User: Which surface of its target does this nanobody cover? The target is a GreA/GreB family elongation factor from Paenibacillus.

Target sequence: MNRSLDASIATSLIEQLVFFDEQRQSLLERFYPDHHRDRRRIEQLMNRYRNRLEQIIAGNNTNTLEHTVLIGSYVKVRNEEDGTMESYCLVLPDDANMEEHCISFLSPIGQELLLSDKGQTITVQTPAGSYQLIVAEIDFHLPA

Starting nanobody: EVQLVESGGGLVQAGGSLRLSCVASGIKFLSFSMAWYRQPPGNERDWVATIRRGKTKYADSVKGRFTVSRDNAKNTLYLQMNSLEPEDTATYYCWDEGLVIWGQGTLVTVSS

In silico complex, binder last:
């Protein structure tokens, strides 16, 4: 039995859809201006996310919220290097803050977490090297 | 209002040392992963050093000469630069990986 999306959650997801439809270009110019080597890759990520949001909203069930990382997800990951657990909340850039462990979806970890599935191993690549995280838990709830 | 502000740049003779600071304001905590980048005149921004959860990594060109560190109580990231060479001349930028914010940069000029 699939649960329907709560009205507040559905509204939050629709607001994200509108945000990406209206603000995508502004966000790109701010963080990945013309000639930035990653601009095309980030555009593709935003497009994939926007399209997935549309599918989730149309499907109208909560199963995805426990299995796929979205903006607004609370995620626990296991670091493969030493087995430690790390917790993050994935947010839009202006909502990022480390007091609540909220990282931008544009951060290297955030980019790989976005749209990842529970149980998936993600690889975060940085100039300092790469490391692997396993997506252990995914929860979604509105900010207080 | 959220800012990273670098300081400590300047003109130095080859072989000298400088210590750069990056102070955060408008935020209570820096991310677990912070980095220094540099942009030589006329070139792209290159990675210099990263500190993540107490572990440090360095670009080959600076290894053994530069040390990255942080003081979480002061919300400050440091870069100690020793044995400076003219090739180290660049604008140095502080980067907060989780928040995806850059500092404004501080110019380091190394003369021969």
């Amino acid at each position: 039995m699939n649960r329907s999306l709560d009205a507040s959650i559905a509204t939050s997801l629709i607001e994200q859809l509108v945000f990406f439809d209206e603000q995508r270009q502004s966000l790109l110019e701010r963080f990945y201006p013309d000639h930035h080597r990653d601009r095309r890759r980030i555009e593709q990520l935003m497009n994939r996310y926007r399209n997935r949001l549309e599918q989730i909203i149309a499907g109208n069930n909560t199963n995805t919220l426990e299995h796929t990382v979205l903006i607004g997800s609370y995620v626990k990951v296991r670091n493969e290097e030493d087995g430690t657990m790390e917790s993050y909340c994935l947010v839009l850039p202006d909502d990022a803050n480390m007091e609540e462990h909220c990282i931008s979806f544009l951060s290297p970890i955030g980019q790989e977490l976005l749209l990842s599935d529970k149980g998936q191993t993600i690889t975060v690549q940085t100039p300092a090297g790469s490391y692997q995280l396993i997506v252990a838990e995914i929860d979604f709830h509105l900010p207080a | 209002e959220v800012q990273l502000v670098e300081s400590g740049g300047g003109l130095v003779q080859a072989g000298g040392s400088l210590r750069l600071s990056c102070v955060a304001s408008g935020i209570k905590f820096l991310s677990f992963s912070m980095a220094w980048y540099r942009q030589p005149p006329g070139n792209e921004r290159d990675w210099v050093a990263t500190i993540r959860r107490g572990k440090t990594k360095y670009a080959d060109s600076v290894k053994g000469r530069f040390t990255v560190s942080r003081d979480n109580a002061k919300n400050t990231l440091y870069l100690q630069m020793n044995s400076l060479e003219p090739e180290d001349t660049a604008t140095y930028y502080c980067w907060d990986e989780g928040l995806v914010i850059w500092g404004q940069g501080t110019l380091v000029t190394v003369s021969s």

Advisor: CDR1 lies against the target's loop around M98, CDR2 faces acidic E81 and E86 and the patch around A128, and CDR3 runs beside target S104. Numbering is sequential along each chain, with no antibody scheme. Nothing here is measured in a lab; structures and effects alike are computed.

User: Binder S31 rests against target M98, and binder E97 against target P108. What does S31V+E97L do to the interaction?

Advisor: It is predicted to loosen it greatly. The mutant has no reliable pose, and either new hydrophobic side chain could be responsible.

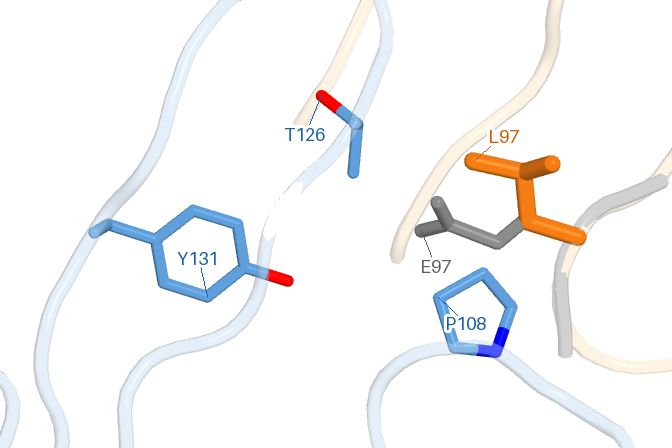
E97L, overlaid on the earlier pose, near target P108, T126 and Y131, with the old side chain gray, the new one orange and target residues blue. Only one of the repeated predictions is pictured each time, with dashes for its possible hydrogen bonds; only those that persist from model to model count as bonds in the text.

User: Binder T50 touches target A128. Is T50I favourable for binding?

Advisor: Unfavourable, in the prediction. No dependable pose emerges. Isoleucine may be too bulky here, or threonine's hydroxyl may matter.

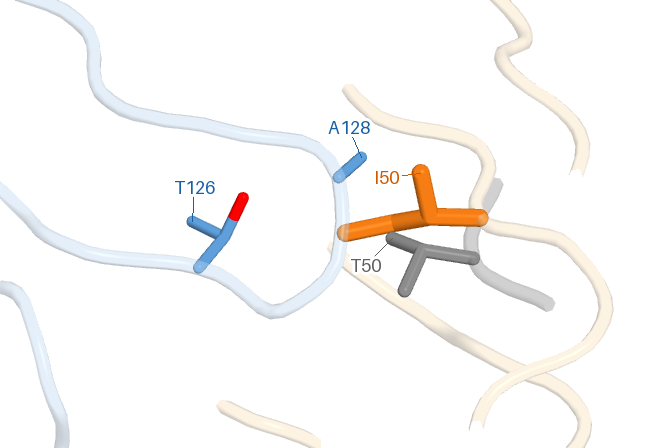
T50I beside target T126 and A128.

User: Binder L30 grazes target M98, and binder K57 lies against target A128. Is L30Y+K57R the better binder?

Advisor: No, it is predicted to be far worse, with uncertain placement. Arginine keeps the charge, but both side chains grow, and their effects cannot be separated.

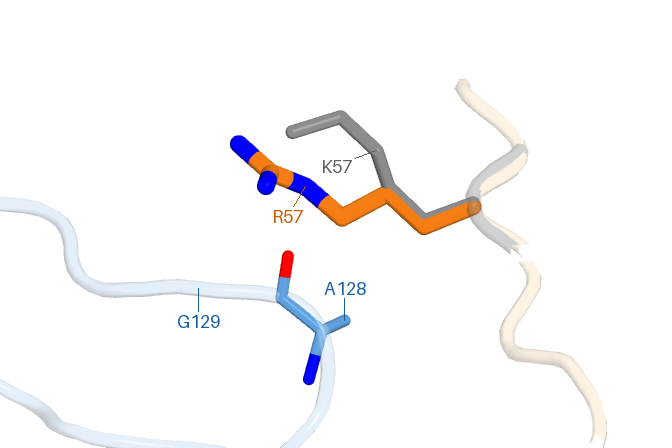
K57R, overlaid on the earlier pose, near target A128 and G129.

User: Binder F32 contacts target M98. If we change it along with K57, the neighbour of target A128, should F32L+K57L improve binding?

Advisor: No, expect a steep decline. The mutant cannot be placed reliably. It loses an aromatic ring and a positive charge together, so the cause is unclear.

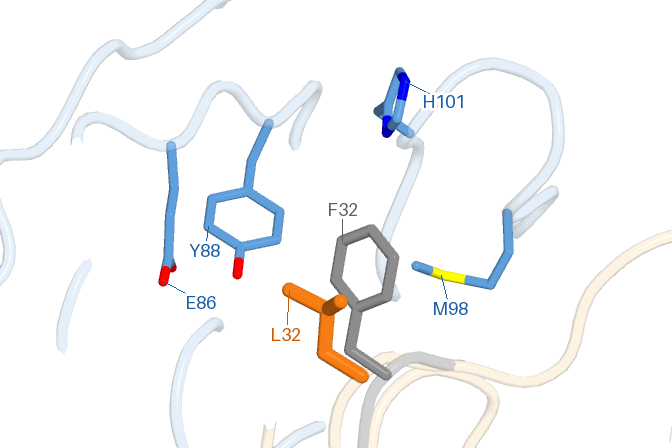
F32L among target E86, Y88, M98 and H101.

User: Binder L99 sits against target A96 and N97. Does L99G send binding up, down or flat?

Advisor: Up, as modelled, making this the best design so far. Glycine only brushes target A96 and S104. Binder R53 gains a hydrogen bond to target Y88, while binder K28 loses its salt bridge to target E99. A smaller, more flexible residue may let the loops settle differently.

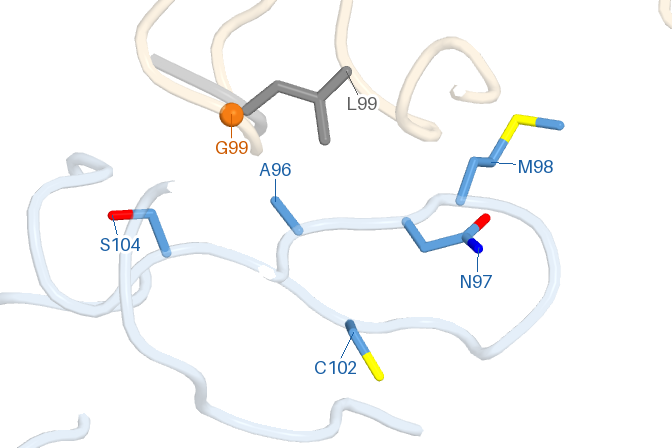
L99G near target A96, N97, M98 and S104.

User: With L99G carried forward, binder R52 forms a salt bridge with target E86, hydrogen-bonds to target Y88 and Y131, and leans on the latter. What does R52I do?

Advisor: The predicted interaction weakens sharply, leaving no trustworthy pose. Isoleucine is short and uncharged, with no side-chain hydrogen-bond donor, which probably explains the loss.

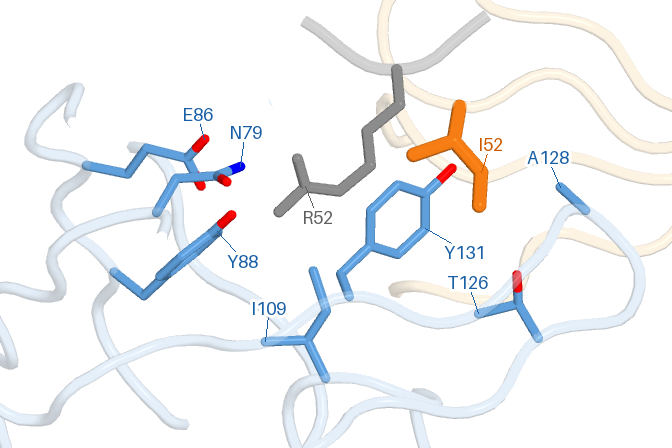
R52I facing target E86, Y88 and Y131.

User: Binder K57 still touches target A128. Is K57Y favourable or unfavourable?

Advisor: Neither; it is predicted to be neutral and is not kept. Tyrosine also touches target A128, but binder R52 loses its salt bridge and both hydrogen bonds. The contacts do not explain why that costs so little.

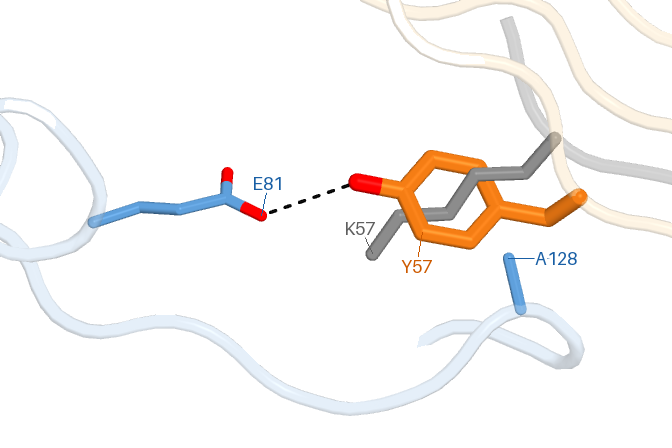
K57Y near target E81 and A128.

User: Binder L30 and S31 both skim target M98. Is L30A+S31P predicted to bind better?

Advisor: No, much worse, and its position is uncertain. Proline could constrain CDR1's backbone, or leucine could help shape the loop; the pair cannot distinguish these.

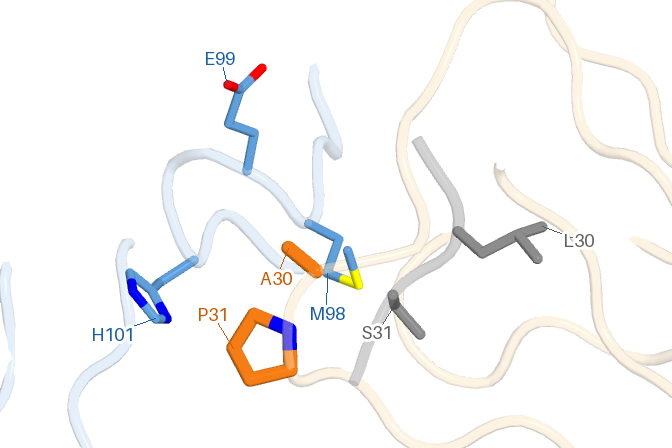
L30A+S31P, overlaid on the earlier pose, beside target M98, E99 and H101.

User: Binder K55 now forms a salt bridge with target D82. Should we expect K55G to help?

Advisor: No, expect a large decline, with no convincing pose. Glycine removes a positive charge facing an acidic loop and may also make CDR2 too flexible.

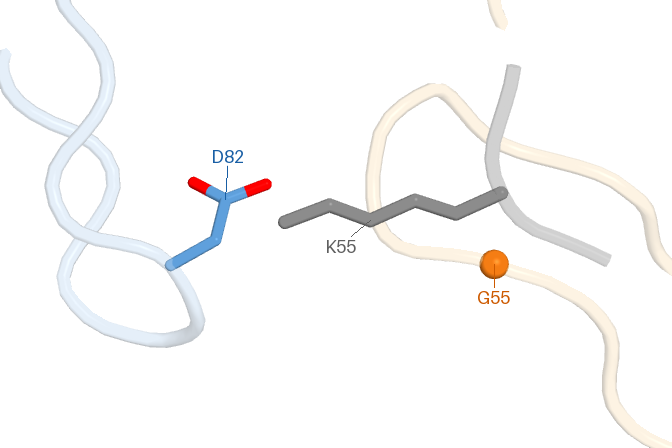
K55G opposite target D82.

User: Binder G98 makes a backbone-to-backbone hydrogen bond with target S104. Up, down or flat for G98Q?

Advisor: Far down, in the prediction, with no dependable placement. Such a close backbone approach probably leaves little room for a side chain, or needs a conformation that glycine adopts easily.

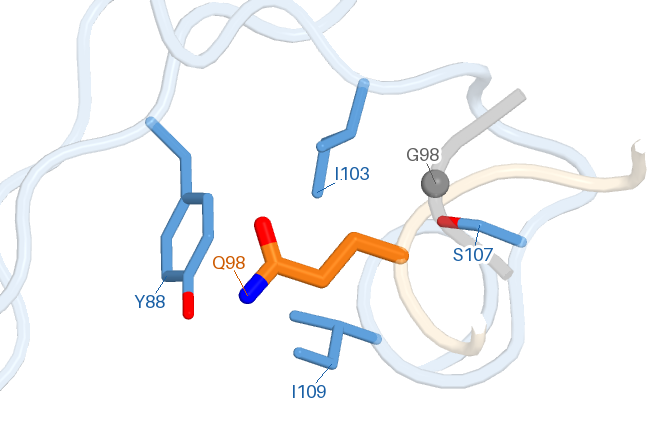
G98Q amid target Y88, I103, S107 and I109.

User: Binder K28 now hydrogen-bonds to the backbone of target A96, and binder F32 just reaches target H101. What does K28F+F32I do to the interaction?

Advisor: It is predicted to tighten it, and this mutant becomes the best design so far. Binder F28 rests on target N97, and binder I32 on target Y88. Binder F29 gains contact with target N97, including two hydrogen bonds through its own backbone, while binder R53 loses its bond to target Y88. CDR1 seems to seat more closely, though neither substitution can be credited alone.

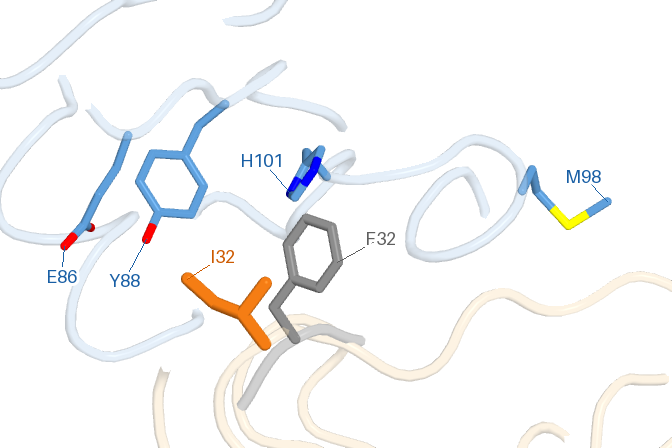
F32I among target E86, Y88, M98 and H101.

User: Keeping those, binder S31 lightly touches target N97, and binder T50 still meets target A128. Is S31G+T50N favourable?

Advisor: Strongly unfavourable, as computed, and the pose is unresolved. Together with T50I, this suggests threonine's size and shape suit the site, but glycine loosening CDR1 could also explain it.

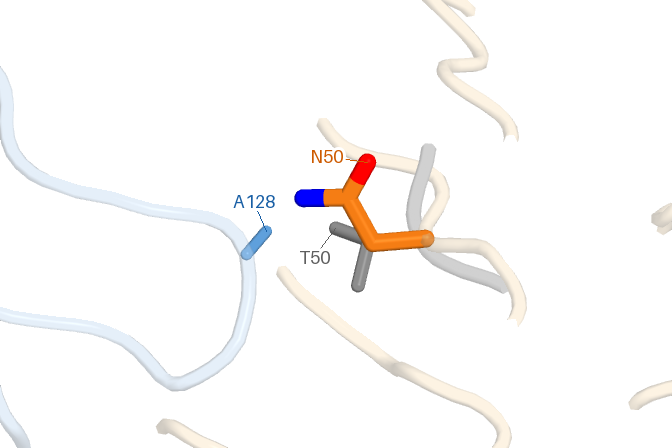
T50N next to target A128.

User: Besides its backbone bonds to target N97, binder F29 lies along target N97, M98, E99 and E100. Is F29L the better binder?

Advisor: No, it is predicted to be comparable and is not kept. Leucine retains both hydrogen bonds but nestles only against target E99, while binder I27 picks up target M98. The backbone may matter more here than the ring.

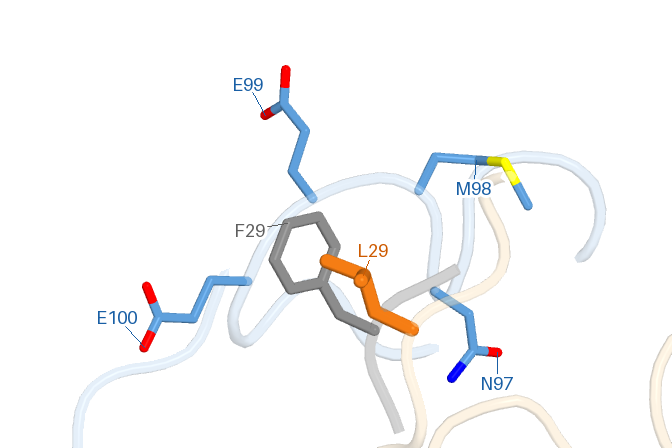
F29L along target N97, M98, E99 and E100.

User: Binder R53 forms salt bridges with target D82 and E86, hydrogen-bonds to target T84, and lies against target N79 and E86. Would R53I be an improvement?

Advisor: No, expect a severe decline, with no credible pose. A hydrophobic side chain probably leaves this acidic, polar patch without a partner.

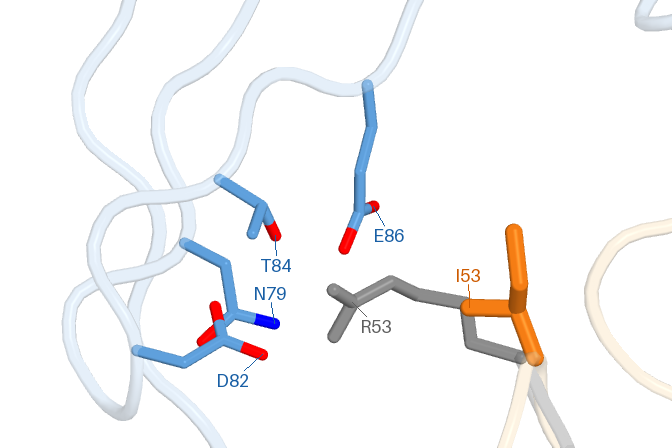
R53I, overlaid on the earlier pose, near target N79, D82, T84 and E86.

User: Binder K57 remains against target A128. Up, down or flat for K57I?

Advisor: Sharply down, as predicted. Isoleucine still touches target A128, but binder T50 no longer does, and binder F29 stops resting on target N97. Since tyrosine is tolerated in an earlier design, lost charge alone seems an unlikely cause; branching near the backbone might shift the fit.

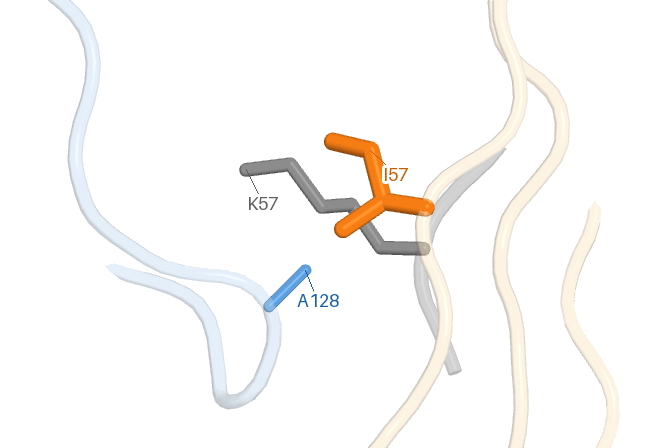
K57I beside target A128.

User: Which design is best overall?

Advisor: The one carrying K28F+F32I+L99G. It is predicted to bind far better than the start, with moderate confidence in its interface.

Final nanobody: EVQLVESGGGLVQAGGSLRLSCVASGIFFLSISMAWYRQPPGNERDWVATIRRGKTKYADSVKGRFTVSRDNAKNTLYLQMNSLEPEDTATYYCWDEGGVIWGQGTLVTVSS

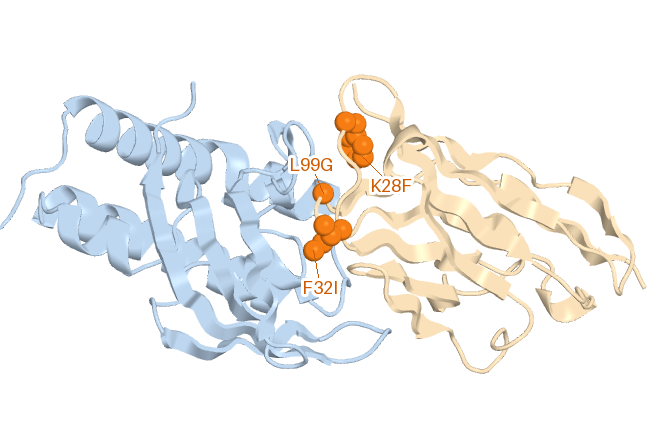
The final complex, target pale blue and binder pale orange, with side chains that differ from the start as orange spheres.

User: What does this target want from a binder?

Advisor: The predictions favor long, positive side chains at binder R52, R53 and K55, facing target E81, D82 and E86. In CDR3 they favor glycine at 98, bonded to target S104, and glycine over leucine at 99. In CDR1 they favor the hydrophobic pair F28 and I32, against target N97 and Y88, and backbone hydrogen bonds from position 29, where phenylalanine or leucine serves.

Near target A128, they favor threonine at binder 50 and lysine at 57, with tyrosine tolerated there. Binder W47 and V100 add hydrophobic contacts with target P127 and L106 respectively, though neither is varied.

The predictions argue against stripping the charge from binder 52, 53 or 55, placing glutamine at 98, or placing isoleucine at 50 or 57. Changes at binder 30, 31 and 97 fare badly only in pairs, so their individual needs remain uncertain.